Mutating a nanobody against a bacterial DUF1905 protein

The target was a bacterial DUF1905 domain-containing protein, or possibly one domain of it: MNNKTYEFIAEIKKVPDIDGAYIEFPYDIKQEFGKGRVKVSATFNGESYNGSLVNMGLKNEDGSICYIIGIRKDIRQKINKQVGEKIKVTIKERE

The starting design was a nanobody: QVQLVESGGGLVQPGGSLRLSCAASGFTFSDYNMNWYRQVPGQGLEWVTSILVEGIIPYADSVKGRFTVSRDNPKSTVSLQMNSLKPEDTGVYYCMAENDNRPEDEHWGQGTQVTVSS

Predicted structure:
């Protein structure tokens, strides 16, 4: 298990066709964690959130996989942020 | 009592289709990520696909474009439509429910056999 904590700023983006949202993880999770799906403990503007880094079929400009984590509506409401706004994200691998 | 019951498995020829279903009870279905795994003979347990509480649907590379997962929260069911089946898809398919805020709260079904053979 990787003990590194990742900190970055990310924009909340809309999942197409549903009332869902995600943020992009700006690192390659296969390089960082050795796997293609990672359970994580995150914070969004300091609010705790448990989720997963996953491949949703998005690509970065260089053609590599753009990994993402979903952000539930109730958490977006707690931090008073909506799609299109930027938030401070921390991510650490969990079990 | 939490229960997950898979159905829809069977014998099918290569190139055929099957639709698996998983009926859930005993928990708030909409709060759980739903997952499909398979046990392939002579290999370990393999993750196939998930439908997360955020509405995000990741697929394993080996099934992308051939398999489609969906969920019906009012009916507490998740389905796996499997098209263009290959012999390497043969295995026991398991439905699994997990809650990201309850890490010990994993629930597994008993599995349904899928056999792809001439």
């Amino acid at each position: 298990m990787n003990n590194k904590t990742y900190e970055f700023i990310a924009e909340i983006k809309k999942v197409p066709d549903i009332d869902g949202a995600y943020i992009e993880f700006p690192y390659d999770i296969k390089q960082e964690f050795g796997k293609g799906r990672v359970k994580v403990s995150a914070t969004f503007n300091g609010e705790s959130y448990n989720g997963s880094l996953v491949n949703m079929g998005l690509k970065n400009e260089d053609g590599s996989i753009c990994y993402i984590i979903g952000i539930r509506k109730d958490i977006r409401q707690k931090i008073n942020k909506q799609v299109g706004e930027k938030i401070k994200v921390t991510i650490k691998e969990r079990e | 009592q939490v229960q997950l019951v898979e159905s829809g498995g069977g014998l099918v020829q290569p190139g055929g289709s099957l639709r698996l279903s998983c009926a859930a009870s005993g928990f708030t279905f909409s709060d759980y990520n739903m997952n499909w795994y398979r046990q392939v003979p002579g290999q370990g347990l393999e993750w196939v696909t998930s439908i997360l509480v955020e509405g995000i649907i990741p697929y394993a590379d080996s099934v992308k474009g051939r398999f489609t997962v969906s969920r019906d929260n009012p009916k507490s069911t998740v389905s796996l439509q499997m098209n263009s089946l290959k012999p390497e898809d043969t295995g026991v398919y398991y439905c699994m429910a997990e809650n990201d805020n309850r890490p010990e709260d994993e629930h597994w079904g008993q599995g349904t056999q899928v056999t792809v053979s001439s």

Residues are numbered sequentially along each chain, not by an antibody scheme. All structures and effects on binding here were computed, and none was measured.

The binder sat against the target's strands and neighboring loops. In CDR2, L52 and P58 lay on target V54, I56 on target M56 and I68, and V53 on target R72, while E54 hydrogen-bonded to target Y49. Binder N35 and S50 hydrogen-bonded to target R37. In CDR3, E98 formed salt bridges with target R37 and K39, and D100 with target R94. Each mutant was made from, and compared with, the best design so far, the incumbent. Mutated positions always belong to the binder.

The first mutant changed P to I at position 58, over target V54, and D to N at position 100, which touched target N50, G51 and R94. Computed binding went up greatly, making this the incumbent. I58 reached target R37 as well as V54, and N100 traded the salt bridge for hydrogen bonds to target R94 and the N50 backbone. Broader packing or the amide's ability to donate hydrogen bonds may have helped.

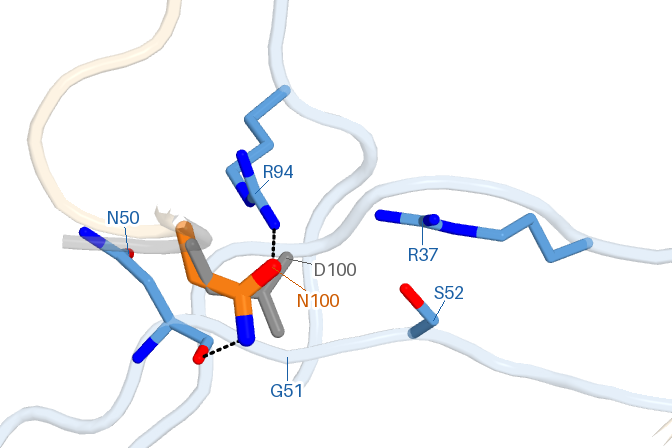
D to N at position 100 near target N50 and R94, with the old side chain gray, the new one orange and target residues blue. Only one of the repeated predictions is pictured each time, with dashes for its possible hydrogen bonds; only those that persist from model to model count as bonds in the text.

E to Q at position 54 altered a CDR2 residue that hydrogen-bonded to target Y49 and lay against G70, I71 and R72. The predicted effect was strongly negative. No reliable binding arrangement emerged. Since glutamine keeps the shape, the charge probably mattered beside the target's arginine.

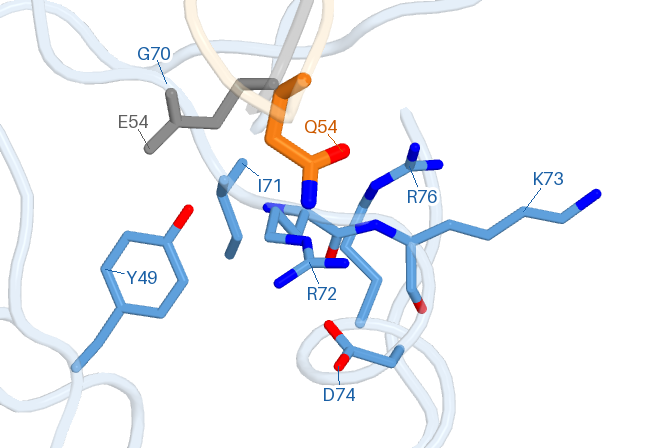
E to Q at position 54, overlaid on the earlier pose, near target Y49 and R72.

Next came L to F at position 52, which grazed target R37 and V54, with E to R at position 98, the salt-bridge partner of R37. The pair was computed to be very unfavorable. The binder could not be placed with confidence; crowding by the ring or repulsion between arginines could be responsible.

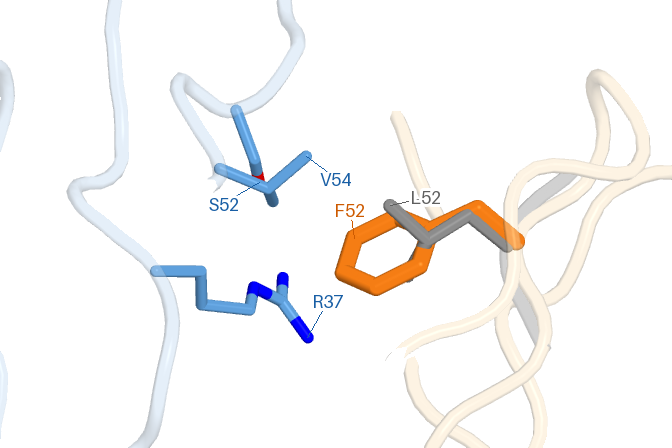
L to F at position 52, overlaid on the earlier pose, near target R37 and V54.

I to L at position 58 moved a branch in the side chain resting on target R37 and V54. Computed binding fell sharply. Leucine kept V54 but lost R37, suggesting that shape mattered here beyond hydrophobicity.

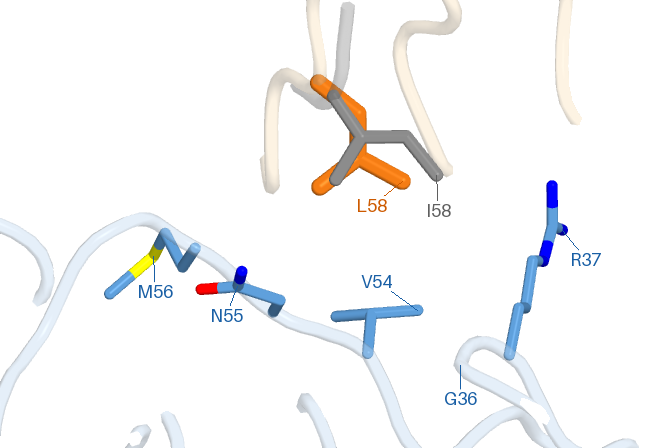
I to L at position 58 near target R37 and V54.

N to H at position 99 and E to K at position 106 changed CDR3 residues without lasting target contacts. The predicted effect was negative. Neither new residue engaged the target, but binder E98 switched from target R37 to K39, and N100 loosened its hold on N50 and R94. The loop may have shifted.

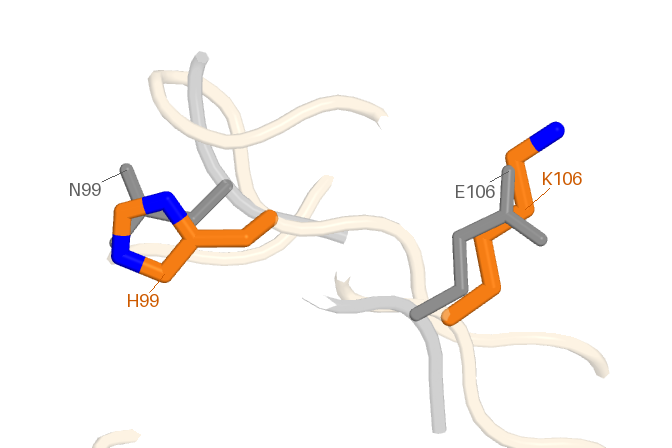
N to H at position 99 and E to K at position 106, with no target residue close enough to draw.

G to K at position 55, at the edge of target I18, accompanied N to L at position 100, which bonded to target N50 and R94. Computed binding went down. K55 packed against I18 and L100 against target K39, N50 and G51, but the amide's hydrogen bonds were gone. The added packing apparently did not compensate.

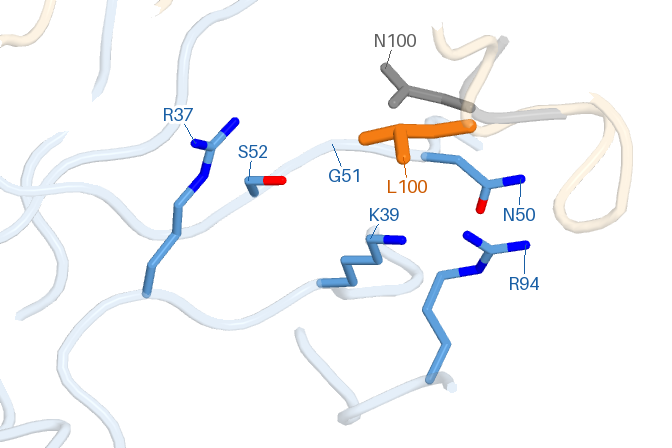
N to L at position 100 near target K39, N50 and R94.

N to I at position 100 replaced that same amide on its own. This was computed to be highly unfavorable. Isoleucine kept only a backbone hydrogen bond to target R94, pointing to the value of asparagine's polar contacts.

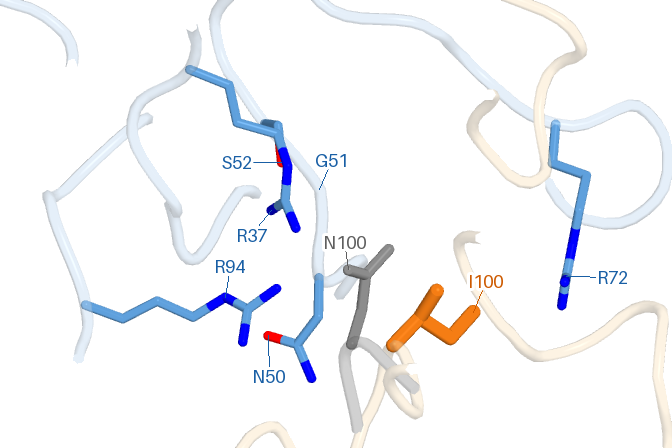
N to I at position 100 near target N50 and R94.

Another mutant combined I to Y at position 58, on target R37 and V54, with N to L at position 100, beside N50 and R94. Computed binding dropped steeply, and the binder's placement became uncertain. L100 had allowed a defined complex earlier, so the bulky tyrosine may have been the greater problem.

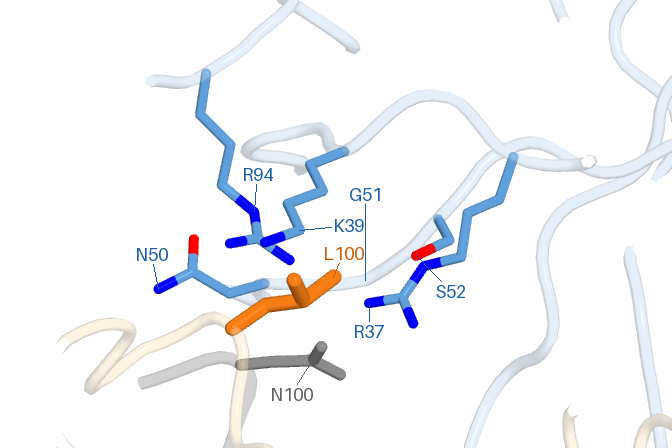
N to L at position 100, overlaid on the earlier pose, near target N50 and R94.

N to D at position 101, a hydrogen-bond partner of target N50, was paired with E to K at position 106, away from the target. The predicted effect was positive, and both mutations entered the incumbent. D101 kept the bond and K106 stayed clear. Binder S50 regained target R37 and P103 settled on K39, though E98 lost R37 and N100 lost some contacts. An acid near target R94 might have helped, but it was not tested alone.

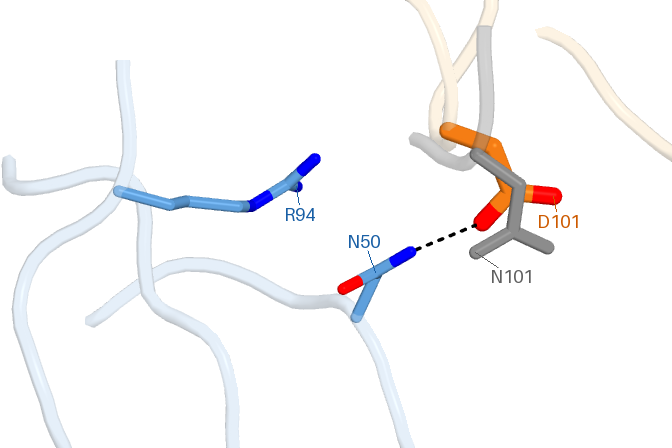
N to D at position 101 near target N50 and R94.

S to D at position 30 changed a CDR1 residue with no steady partner. Computed binding was essentially unchanged, and the incumbent stayed. The aspartate only brushed target R72, probably too loosely to matter.

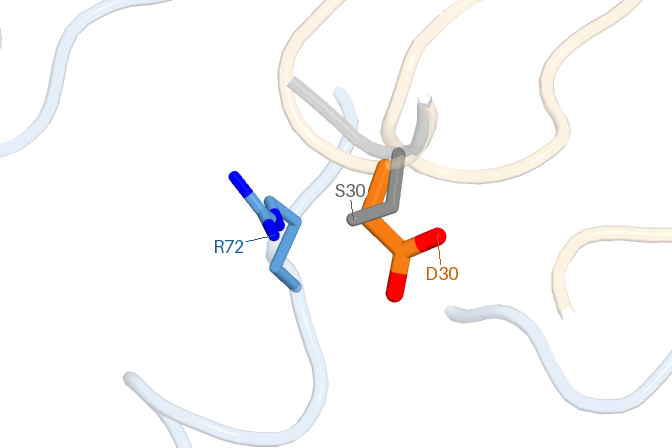
S to D at position 30 near target R72.

I to L at position 56, on target M56, I68 and G70, came with I to S at position 58, on R37 and V54. The combination was computed to be strongly unfavorable. L56 left M56 for target V54 and I69, while S58 merely skimmed R37 and N55. CDR2 seemed to have lost its hydrophobic fit.

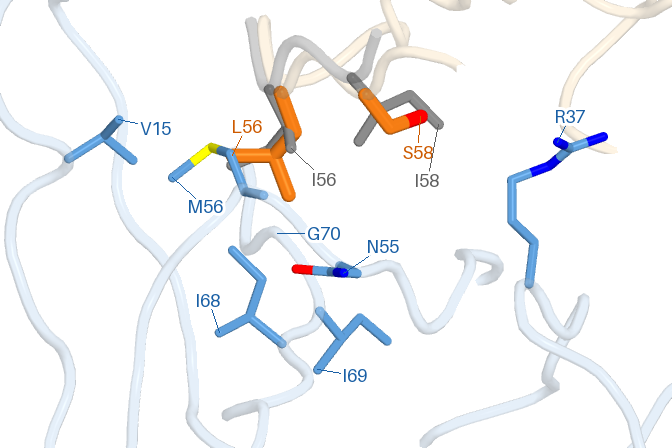
I to L at position 56 and I to S at position 58 near target R37, M56 and I68.

V to D at position 53, against target R72, was joined by I to V at position 56, on M56, I68 and G70. Computed binding went far down. D53 formed a salt bridge with R72 and bonded to target Y49, but binder E54 lost its own bond to Y49, and V56 missed G70. The neighboring acids may have competed.

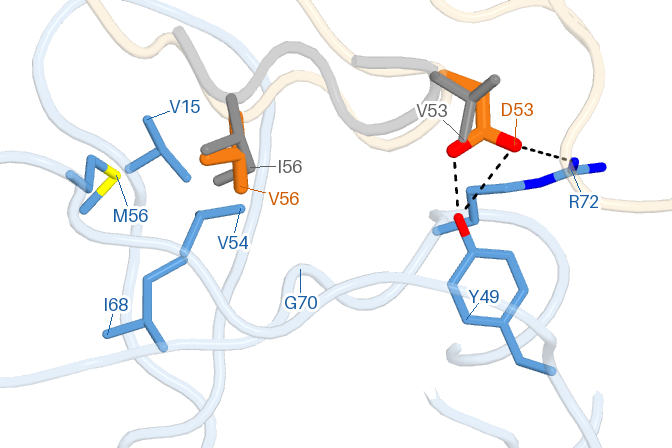
V to D at position 53 and I to V at position 56 near target Y49, M56 and R72.

I to T at position 57, lightly touching target M56, went with N to G at position 100, bonded to N50 and R94. The predicted effect was large and negative. T57 touched just as lightly, whereas G100 lost the bond to the N50 backbone, the likelier cause.

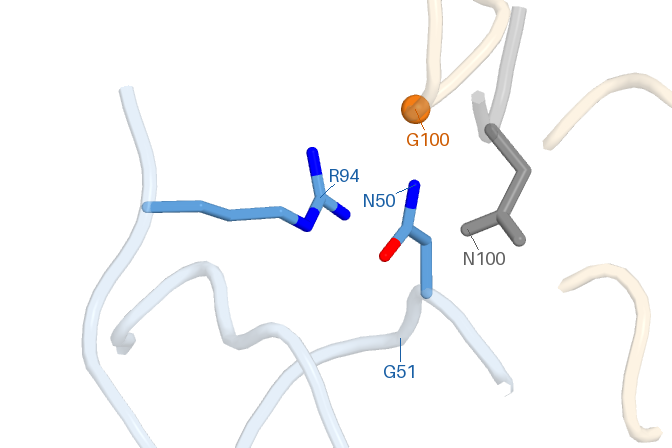
N to G at position 100 near target N50, G51 and R94.

I to G at position 57 removed the side chain that grazed target M56. This was computed to be favorable and was carried forward. Glycine made no steady contact, but binder L52 now packed on target V54, and I56 exchanged G70 for V15. A more flexible backbone may have let these neighbors settle.

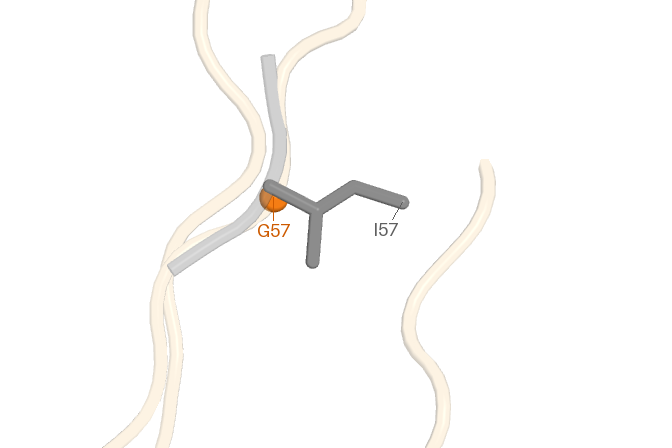
I to G at position 57, with no target residue close enough to draw.

L to E at position 52 and V to N at position 53 put polar groups where the binder lay on target V54 and R72. Computed binding declined severely. No dependable complex was found, plausibly because hydrophobic packing was lost.

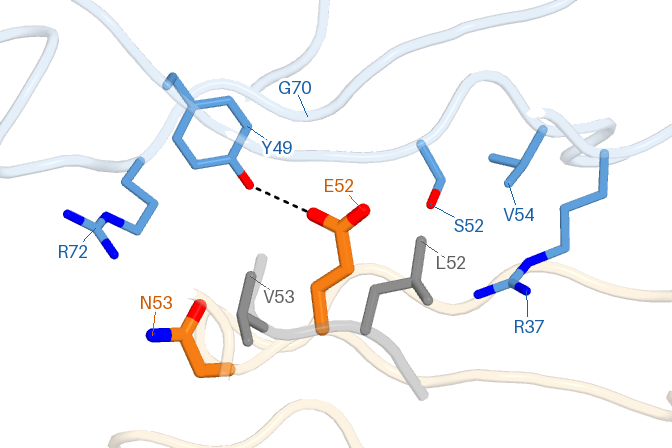
L to E at position 52 and V to N at position 53, overlaid on the earlier pose, near target V54 and R72.

S to R at position 30 replaced a serine on the fringe of target R72. The predicted effect was neutral, so the mutation was not kept. It brought like charges together, but binder D31 gained a salt bridge to R72, perhaps offsetting the repulsion.

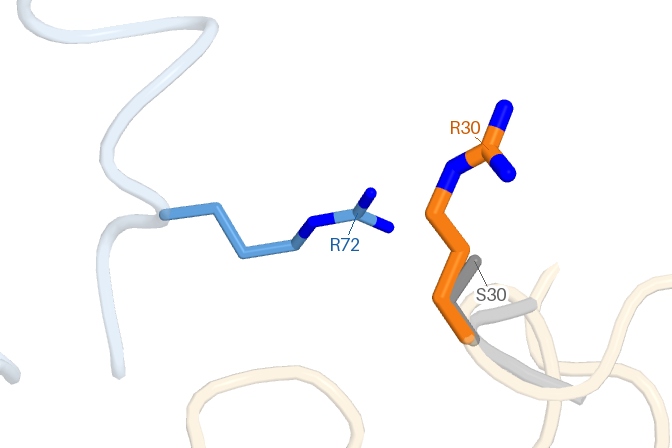
S to R at position 30 near target R72.

V to L at position 53, on target R72, was combined with G to K at position 55, near I18. Computed binding decreased. Both positions kept their contacts, but binder E54 stopped packing on R72. That also happened in the other mutant carrying K55, so lysine may have disturbed the turn.

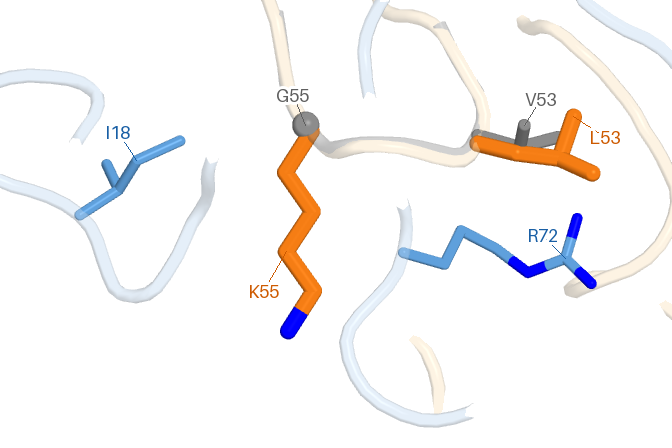
V to L at position 53 and G to K at position 55 near target I18 and R72.

E to D at position 98, then paired with target K39, came with N to T at position 100, bonded to N50 and R94. The predicted effect was heavily negative. D98 lost steady contact and T100 kept only its backbone bond to R94. Both side chains were probably too short.

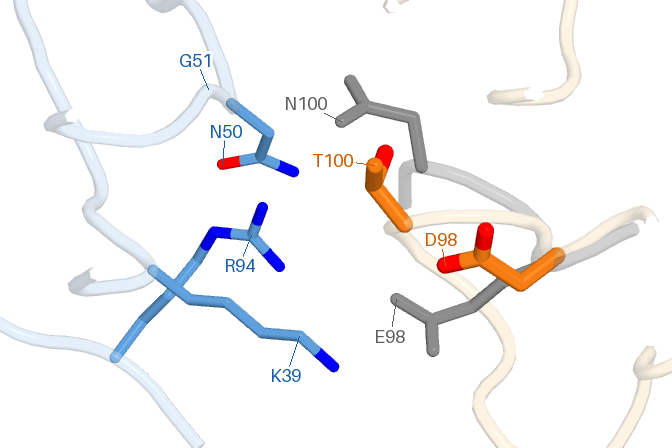
E to D at position 98 and N to T at position 100 near target K39, N50 and R94.

The best design carried G57, I58, N100, D101 and K106. Its computed binding was far above the start, with a confidently modelled interface: QVQLVESGGGLVQPGGSLRLSCAASGFTFSDYNMNWYRQVPGQGLEWVTSILVEGIGIYADSVKGRFTVSRDNPKSTVSLQMNSLKPEDTGVYYCMAENNDRPEDKHWGQGTQVTVSS

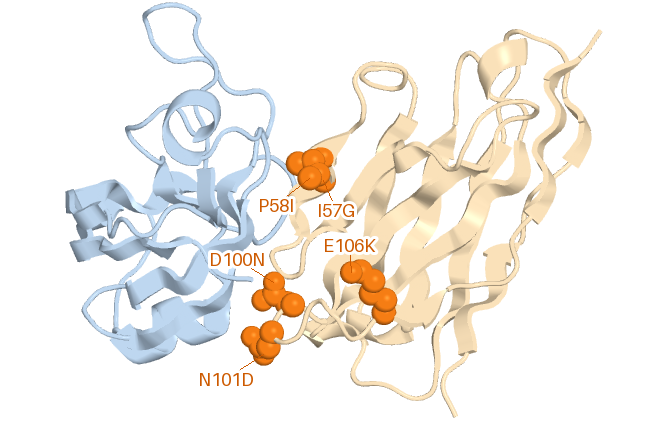
The final complex, with the target pale blue, the binder pale orange and side chains differing from the start as orange spheres.

Against this target, the predictions favor a closely fitted hydrophobic CDR2 and a polar CDR3. The clearest preferences, each supported by a single mutation, are glutamate at binder position 54 by target Y49 and R72, isoleucine at 58 on target R37 and V54, asparagine at 100 by target N50 and R94, and glycine rather than isoleucine at 57. Paired mutations give weaker support for binder L52, V53 and I56 against target V54, R72 and M56 respectively, for a long acid at 98 reaching target K39, and for aspartate at 101 by target N50. Binder position 30 tolerated either charge. The predictions argue against neutralizing 54, reshaping 58, placing hydrophobic or shorter side chains at 100 and, less certainly, introducing lysine at 55 or polar groups at 52 and 53.